The surface this antibody Fv covers on its target, the UPF0102 protein B5E58_01650 from Eubacteriales, is made mainly of a helix near the N-terminus and a strand near the C-terminus, along with the loop leading into that strand. It presents a mix of charged, polar and hydrophobic side chains.

Target sequence: MENNNIGSFGEDVTERQLLKKGYEILKRNFRKKCGEIDIIAKKDDTIAFVEVKTRINPVMGLPREAVDIRKQKHIKDTAMLYISENQFYDTNFRFDVAEVMILDKNVYFNYIENAFF

Starting design: VH: QVQLQQSGPRLVRPSQTLSLTCAISGDSITANSVSWSWIRQSPSRGLEWLGRTYYRSRWYNDYAVSVKSRITVNPDTSRNQFTLQLNSVTPEDTALYYCARMPSQTDDGVFSTGDYWGQGTLVTVSS VL: QSALTQPASVSGSPGQSITISCTGTSSDIGKYDDVNWYQQHPDKAPKVLLYEYLIRGSGVSSRFSGSKSGNTASLTISGLQAEDQADYHCSSKADGNYWVFGGGTKLTVL

This is the structural model for those sequences.
């Protein structure tokens, strides 16, 4: 039993939901010195750089946590490296957040397009 | 910790009714996002899904075409258990029978984690 | 005769990757994402490895992964280990709101 199964489970769920929405998964866990991106996916002419947040039995009523500014910069810097390495110079892109909540035995998924710029 | 405990006779004569019971602990038989199935396994047919019962504001049943005319799966909410009845058995119904809680999606992609099986009951149909 | 087609057996050496296929029709795997993979050791009940064709069950190693294309689902086991020697079954939701199973695949670790 691996202690980090929750994060990989959330990414599995997110990948499944993105595929159901018609996305192609380009990369998971893309890591550079400047940061990392959980999922990189493409649909039509747009590449989505996706941050996955997974929570188990979250406390009712707490506001959603935004991706903080430093992490946003790390994600953006890492995304630019991905675009450069793969020569996606004429492609639209955005930064999305996937929320995966495990409440009791049920899994809930919420997807936020353009979560930050 | 969901557990499924099977009970029932292991020897049934041809033309009689095979009856098995699956008792559920650690979950409710009316839980959403799951269904309660009977599956059997034999060397000649491998795993074979027989049927299920599940609760979504009311009770539903689905049965495999191969046994639809002979099978009944009944929930019992007061005992938190479900039963298999298979009528008019023949030696071809000899198999290892499992009950299982299987994931079943709700309308918007919500699903339950985990999949739980009983211990198995070898049922021999012989005179 | 099973509704889904799996190879009867596959083999691999420790450390290798192997893939087990599960082929159905446009009325099951080709239409529904409700595709499960089970591991079964001798004299034990099947245990779910993947559901929704790619989501790992509780406690399932990242060495197990899944995919689906058209009418075929695939289970990949990387870094093959001796304890992976078992029978592997696939299942799928089918038109008519019932479930069908593959014939099973015996994996031998050499």
């Amino acid at each position: 039993m691996e202690n980090n199964n929750i994060g990989s489970f959330g990414e599995d769920v997110t990948e499944r939901q993105l595929l159901k929405k018609g996305y192609e998964i380009l990369k998971r866990n893309f890591r550079k010195k400047c940061g990392e991106i959980d999922i990189i996916a493409k649909k039509d002419d747009t590449i989505a750089f996706v941050e996955v947040k997974t929570r188990i039995n979250p406390v009712m009523g707490l506001p959603r946590e935004a991706v903080d500014i430093r992490k946003q910069k790390h994600i953006k810097d890492t995304a630019m490296l991905y675009i450069s390495e793969n020569q996606f110079y004429d492609t639209n892109f955005r930064f999305d957040v996937a929320e995966v909540m495990i409440l009791d035995k049920n899994v809930y998924f919420n997807y936020i397009e353009n979560a930050f710029f | 910790q969901v557990q499924l405990q099977q009970s029932g006779p292991r020897l049934v004569r041809p033309s009689q009714t095979l009856s098995l019971t699956c008792a559920i602990s650690g979950d409710s038989i009316t839980a959403n996002s799951v269904s309660w199935s009977w599956i059997r396994q034999s060397p000649s047919r491998g795993l074979e899904w027989l049927g299920r019962t599940y609760y979504r504001s009311r009770w539903y049943n689905d049965y495999a075409v191969s046994v639809k005319s002979r099978i009944t799966v009944n929930p019992d909410t007061s005992r938190n258990q479900f039963t298999l009845q298979l009528n008019s058995v023949t030696p071809e119904d000899t198999a290892l029978y499992y009950c299982a809680r299987m994931p079943s999606q709700t309308d918007d992609g919500v699903f339950s984690t985990g999949d739980y099986w009983g211990q198995g009951t070898l049922v021999t149909v012989s005179s | 005769q099973s509704a889904l087609t799996q190879p009867a057996s596959v083999s691999g050496s420790p450390g290798q990757s192997i893939t087990i296929s599960c082929t159905g029709t446009s009325s099951d795997i080709g239409k529904y994402d409700d595709v499960n993979w089970y591991q079964q050791h001798p004299d034990k009940a099947p245990k779910v490895l993947l559901y929704e064709y790619l989501i790992r069950g509780s406690g399932v190693s990242s060495r197990f992964s899944g995919s689906k294309s058209g009418n075929t689902a695939s289970l990949t086991i990387s870094g093959l280990q001796a304890e992976d020697q078992a029978d592997y079954h696939c299942s799928s939701k089918a038109d008519g709101n019932y479930w069908v199973f593959g014939g099973g695949t015996k994996l031998t670790v050499l």

All structures and effects on binding described here are computed predictions, and none has been measured in a laboratory. Residues are numbered sequentially along each chain, without an antibody numbering scheme.

In the starting model, the heavy chain meets the target's loop and strand from K105 to Y108, and also reaches target F9 on the helix. The light chain lies against the helix around target D12 and R16. Each variant is made from the running best and compared with it.

Does binding survive heavy-chain S33Y intact?

Result: Yes, and it is predicted to improve greatly. In CDR-H1, the serine's hydrogen bond to target N106 gives way to a tyrosine resting against the same residue. Heavy-chain V2 now touches target K105, heavy-chain T113 gains a hydrogen bond to that lysine's backbone, and heavy-chain R101 no longer holds a like charge near it. Heavy-chain V110 loses contact with target N106. The larger side chain may help the heavy chain settle around this stretch. This variant becomes the running best.

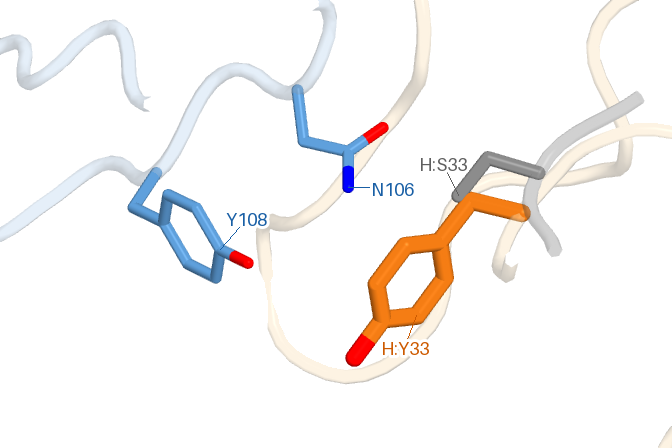
Heavy-chain S33Y is shown beside target N106 and Y108, with the old side chain gray, the new one orange and the target's residues blue. These views use one predicted model apiece and draw its polar contacts as dashes; a bond that most other predictions lack is treated as absent in the text.

Would you estimate that heavy-chain A31N improves, impairs or maintains binding?

Result: It likely impairs binding, by a large predicted margin. This CDR-H1 alanine has no consistent contact with the target, yet with asparagine the complex cannot be modelled reliably. The contacts do not explain the loss. Alanine stays.

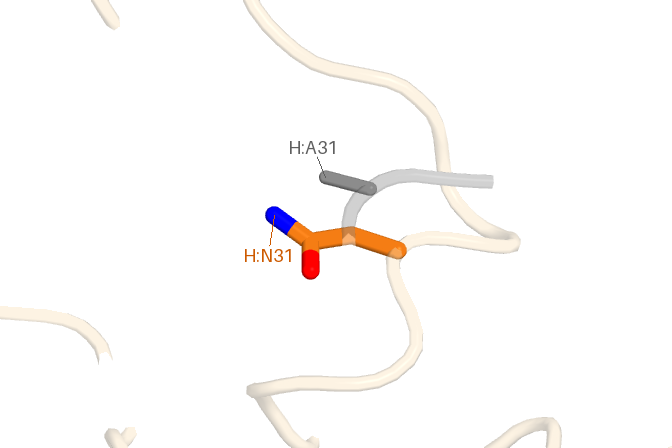
Heavy-chain A31N is shown, with no target residue close enough to draw.

Put plainly, does heavy-chain V110W help or harm binding?

Result: It harms predicted binding severely. The valine, in CDR-H3, sits against target Y108, whereas the tryptophan variant has no dependable placement on the target. The bulky indole may not fit where the loop runs close to the target's strand. Valine is kept.

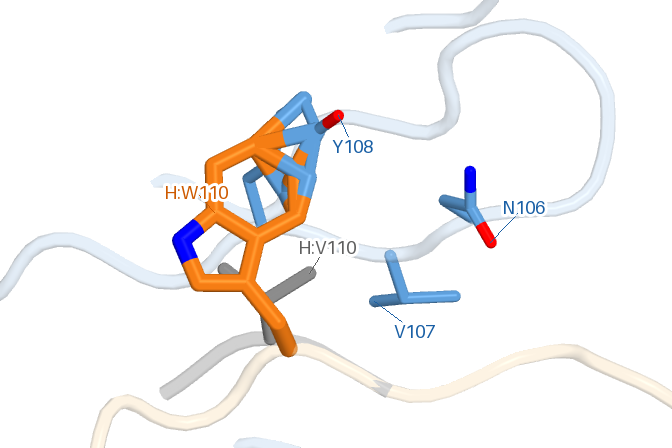
Heavy-chain V110W is shown with target N106, V107 and Y108.

Imagine a variant that differs from the running best only by light-chain D33S. How would its affinity compare?

Result: Its predicted affinity is much lower. The CDR-L1 aspartate lies against target R16 and forms a salt bridge with it. Serine offers only a hydrogen bond to that arginine, and the binder shifts position. A neutral hydroxyl seems a poor replacement for the negative charge, and the substitution is dropped.

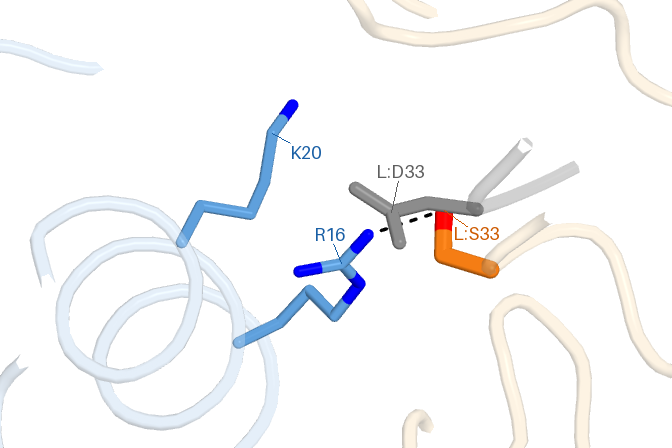
Light-chain D33S is shown with target R16 and K20.

Does binding survive heavy-chain G109R intact?

Result: Yes, predicted binding is about the same. This CDR-H3 position makes a backbone-to-backbone hydrogen bond with target F109, which arginine preserves. Elsewhere, heavy-chain D108 gains a salt bridge with target K20, while heavy-chain Y33 loses contact with target N106. These changes may offset each other. The running best keeps its glycine.

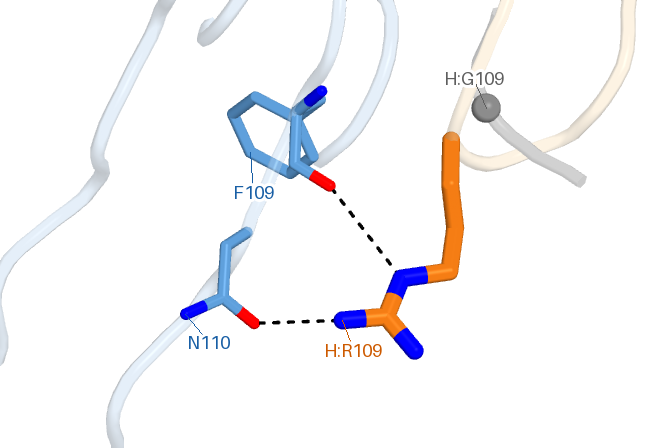
Heavy-chain G109R is shown with target F109 and N110.

Is light-chain L54Y likely to improve, impair or maintain binding?

Result: It is predicted to impair binding greatly. The CDR-L2 leucine nestles against target D12, E15 and R16, whose side chains offer nonpolar carbons beneath their charged tips. With tyrosine, no trustworthy arrangement of the complex emerges. A long, rigid ring may be too much for this space. Leucine remains.

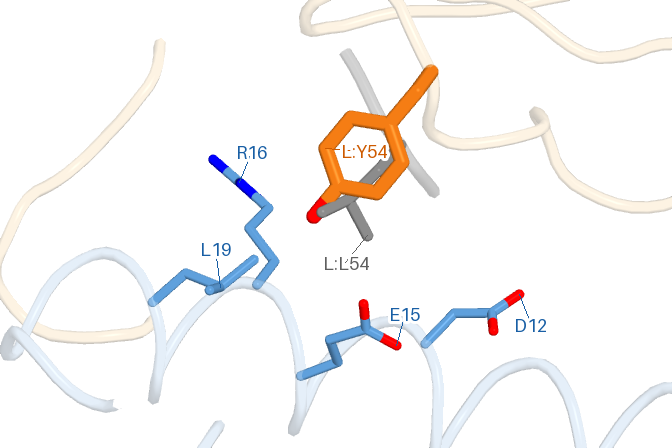
Light-chain L54Y is shown with target D12, E15, R16 and L19.

Does light-chain E52K help binding or harm it?

Result: It harms modelled binding badly. The CDR-L2 glutamate touches target R16 and pairs with its positive charge. With lysine, the binder's position becomes uncertain, probably because attraction to the arginine has turned into repulsion. Glutamate is retained.

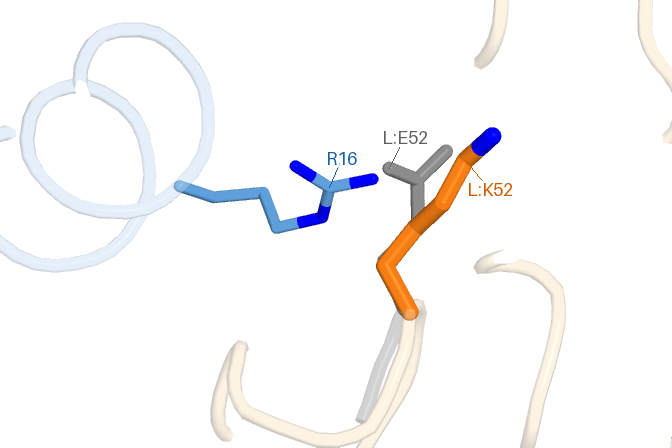
Light-chain E52K is laid onto the earlier design's pose, beside target R16.

Suppose the only change to the running best is light-chain I55R. How would affinity compare?

Result: Computed affinity is far lower. The CDR-L2 isoleucine fits against target F9, D12, V13 and R16, along one face of the helix. The arginine variant cannot be placed with confidence. A long, positive side chain plausibly suits neither the hydrophobic F9 and V13 nor the neighboring R16. Isoleucine stays.

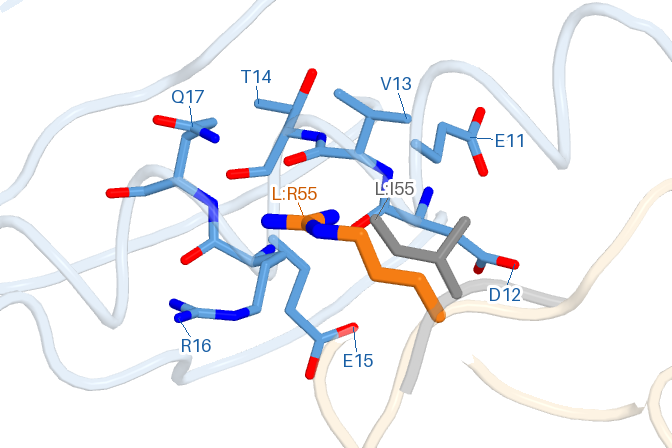
Light-chain I55R is laid onto the earlier design's pose, with target residues including D12, V13, E15 and R16.

Does binding survive light-chain I55D intact?

Result: No, it is predicted to weaken sharply. Aspartate might in principle pair with target R16, but it gives up the isoleucine's nonpolar surface against target F9 and V13 and brings a negative charge near target D12. Again there is no reliable model of the complex. Since both charges fare poorly, the position appears to need hydrophobic character. The running best is unchanged.

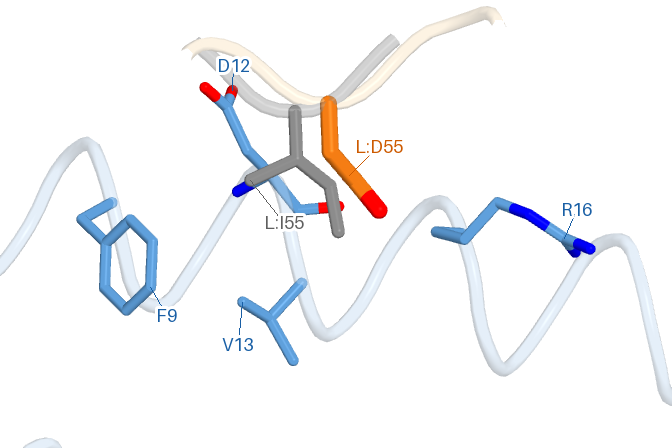
Light-chain I55D is laid onto the earlier design's pose, with target F9, D12, V13 and R16.

What is your estimate for heavy-chain S104E: does it improve, impair or maintain binding?

Result: It improves predicted binding. Neither serine nor glutamate at this CDR-H3 position keeps a contact with the target, so direct interactions do not account for the gain. The substitution joins heavy-chain S33Y in the running best.

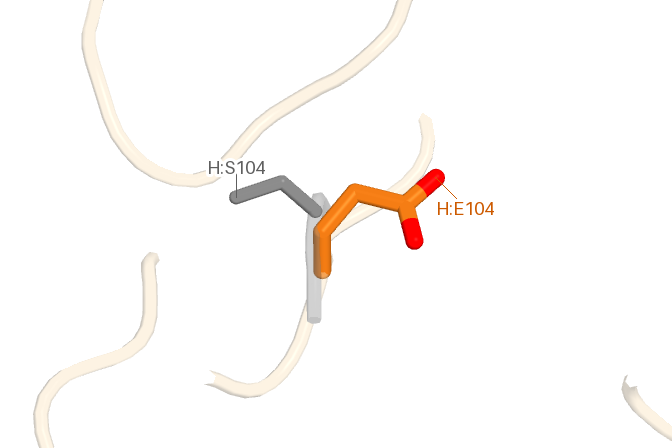
Heavy-chain S104E is shown, with no target residue near enough to draw.

In plain terms, does heavy-chain D115H help or harm binding?

Result: It is predicted to help. The substitution removes a negative charge from CDR-H3, but neither the old nor the new side chain steadily engages the target. Any benefit is presumably indirect, and the contacts leave its cause open. Histidine is carried forward in the new running best.

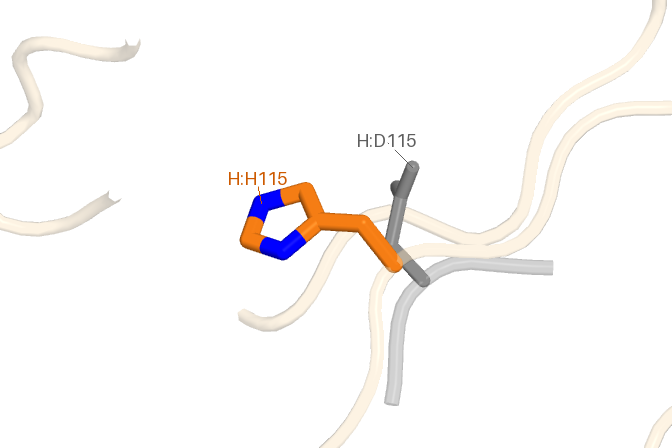
Heavy-chain D115H is shown, with no target residue within drawing range.

Picture the running best with just one further substitution, heavy-chain T106E. How would its affinity compare?

Result: Expected affinity is roughly unchanged. The CDR-H3 threonine only grazes target K20. Glutamate could in principle pair with that lysine, but it forms no lasting contact, so a nearby opposite charge does not guarantee a salt bridge. Threonine is kept.

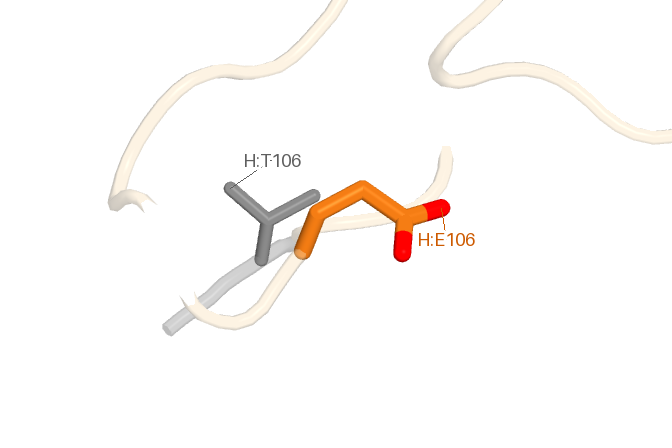
Heavy-chain T106E is shown, with no target residue close enough to include.

Does binding survive heavy-chain N32K intact?

Result: Yes, it is predicted to stay about the same. In the running best, this CDR-H1 asparagine merely brushes target N106, and lysine finds no regular partner on the target. Losing so marginal a contact seems to cost little. The substitution is not adopted.

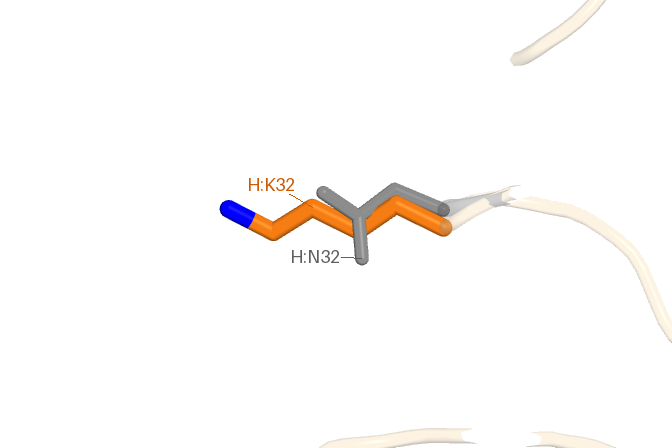
Heavy-chain N32K is shown, with no target residue near enough to appear.

Would you expect light-chain L54F to improve, impair or maintain binding?

Result: It strongly impairs computed binding. Phenylalanine still touches target D12, E15 and R16, as leucine does, but its neighbors suffer. Light-chain D33 loses both its packing and its salt bridge with target R16, and light-chain Y53 also parts from that arginine. Taken with the tyrosine variant, this suggests that an aromatic ring here disturbs the fit around R16. Leucine stays.

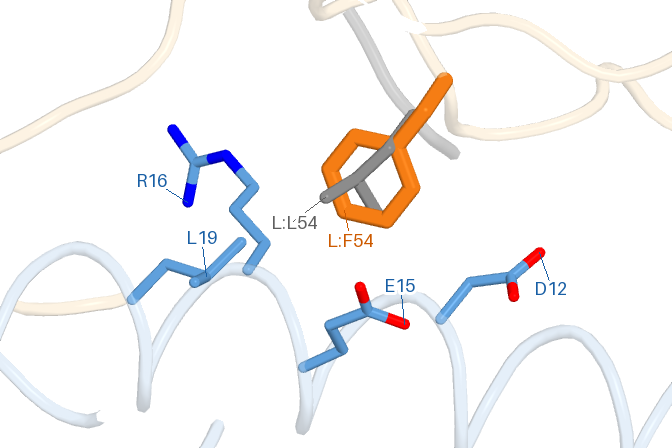
Light-chain L54F is shown with target D12, E15, R16 and L19.

On the present running best, does light-chain D33S help or harm binding?

Result: It harms predicted binding greatly, as it does on the earlier background. Close contact and a salt bridge with target R16 are again reduced to a hydrogen bond. The heavy-chain substitutions added in between do not appear to make this charge dispensable, and aspartate is retained.

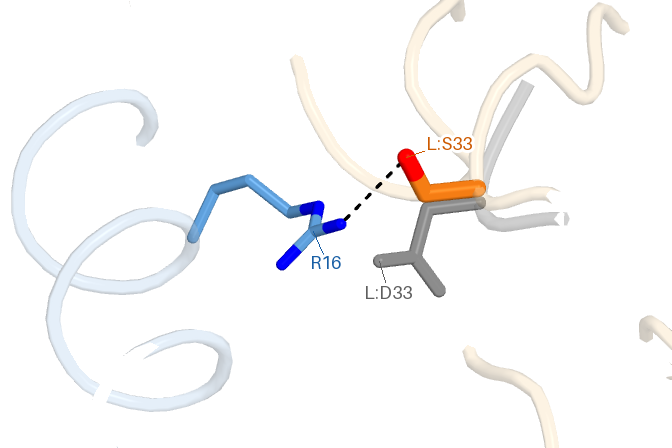
Light-chain D33S is shown with target R16.

The best design overall carries heavy-chain S33Y/S104E/D115H and an unchanged light chain. It is predicted to bind far better than the starting design, and its interface is modelled with confidence.

Final design: VH: QVQLQQSGPRLVRPSQTLSLTCAISGDSITANYVSWSWIRQSPSRGLEWLGRTYYRSRWYNDYAVSVKSRITVNPDTSRNQFTLQLNSVTPEDTALYYCARMPEQTDDGVFSTGHYWGQGTLVTVSS VL: QSALTQPASVSGSPGQSITISCTGTSSDIGKYDDVNWYQQHPDKAPKVLLYEYLIRGSGVSSRFSGSKSGNTASLTISGLQAEDQADYHCSSKADGNYWVFGGGTKLTVL

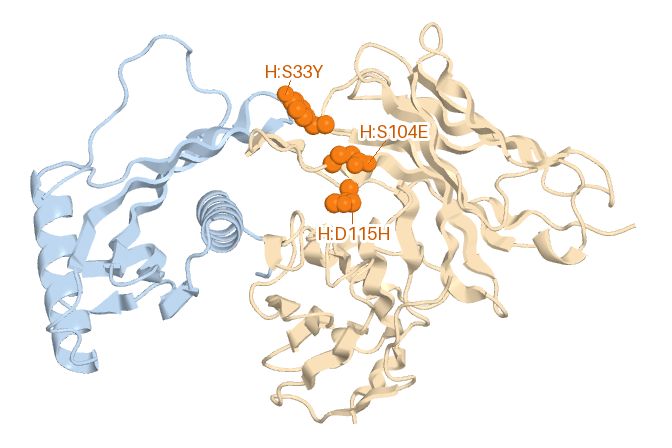
The whole final complex is shown with the target pale blue, the binder pale orange and the side chains that differ from the start as orange spheres.

Along the target's helix, the predictions favor acidic partners for target R16 at light-chain D33 and E52, with light-chain Y53 alongside. They also favor aliphatic side chains at light-chain L54 and I55, the latter covering target F9 and V13. Light-chain R56 adds a salt bridge to target D12 and a hydrogen bond to target S8, though it sits near the like charge of target R28 and no variant tests it.

Along the loop and strand, the favored design uses backbone hydrogen bonds from heavy-chain F111 to target V107 and from heavy-chain T113 to target K105. Heavy-chain V2, G26, D27 and S112 also contact that lysine. The predictions prefer tyrosine over serine at heavy-chain 33, against target N106, and a compact valine at heavy-chain 110, against target Y108. They also prefer heavy-chain A31, E104 and H115, for reasons the contacts do not reveal.

The changes to avoid, by these predictions, are removing or reversing the negative charges around target R16, placing an aromatic ring at light-chain 54 or a charge at light-chain 55, and introducing tryptophan at heavy-chain 110 or asparagine at heavy-chain 31.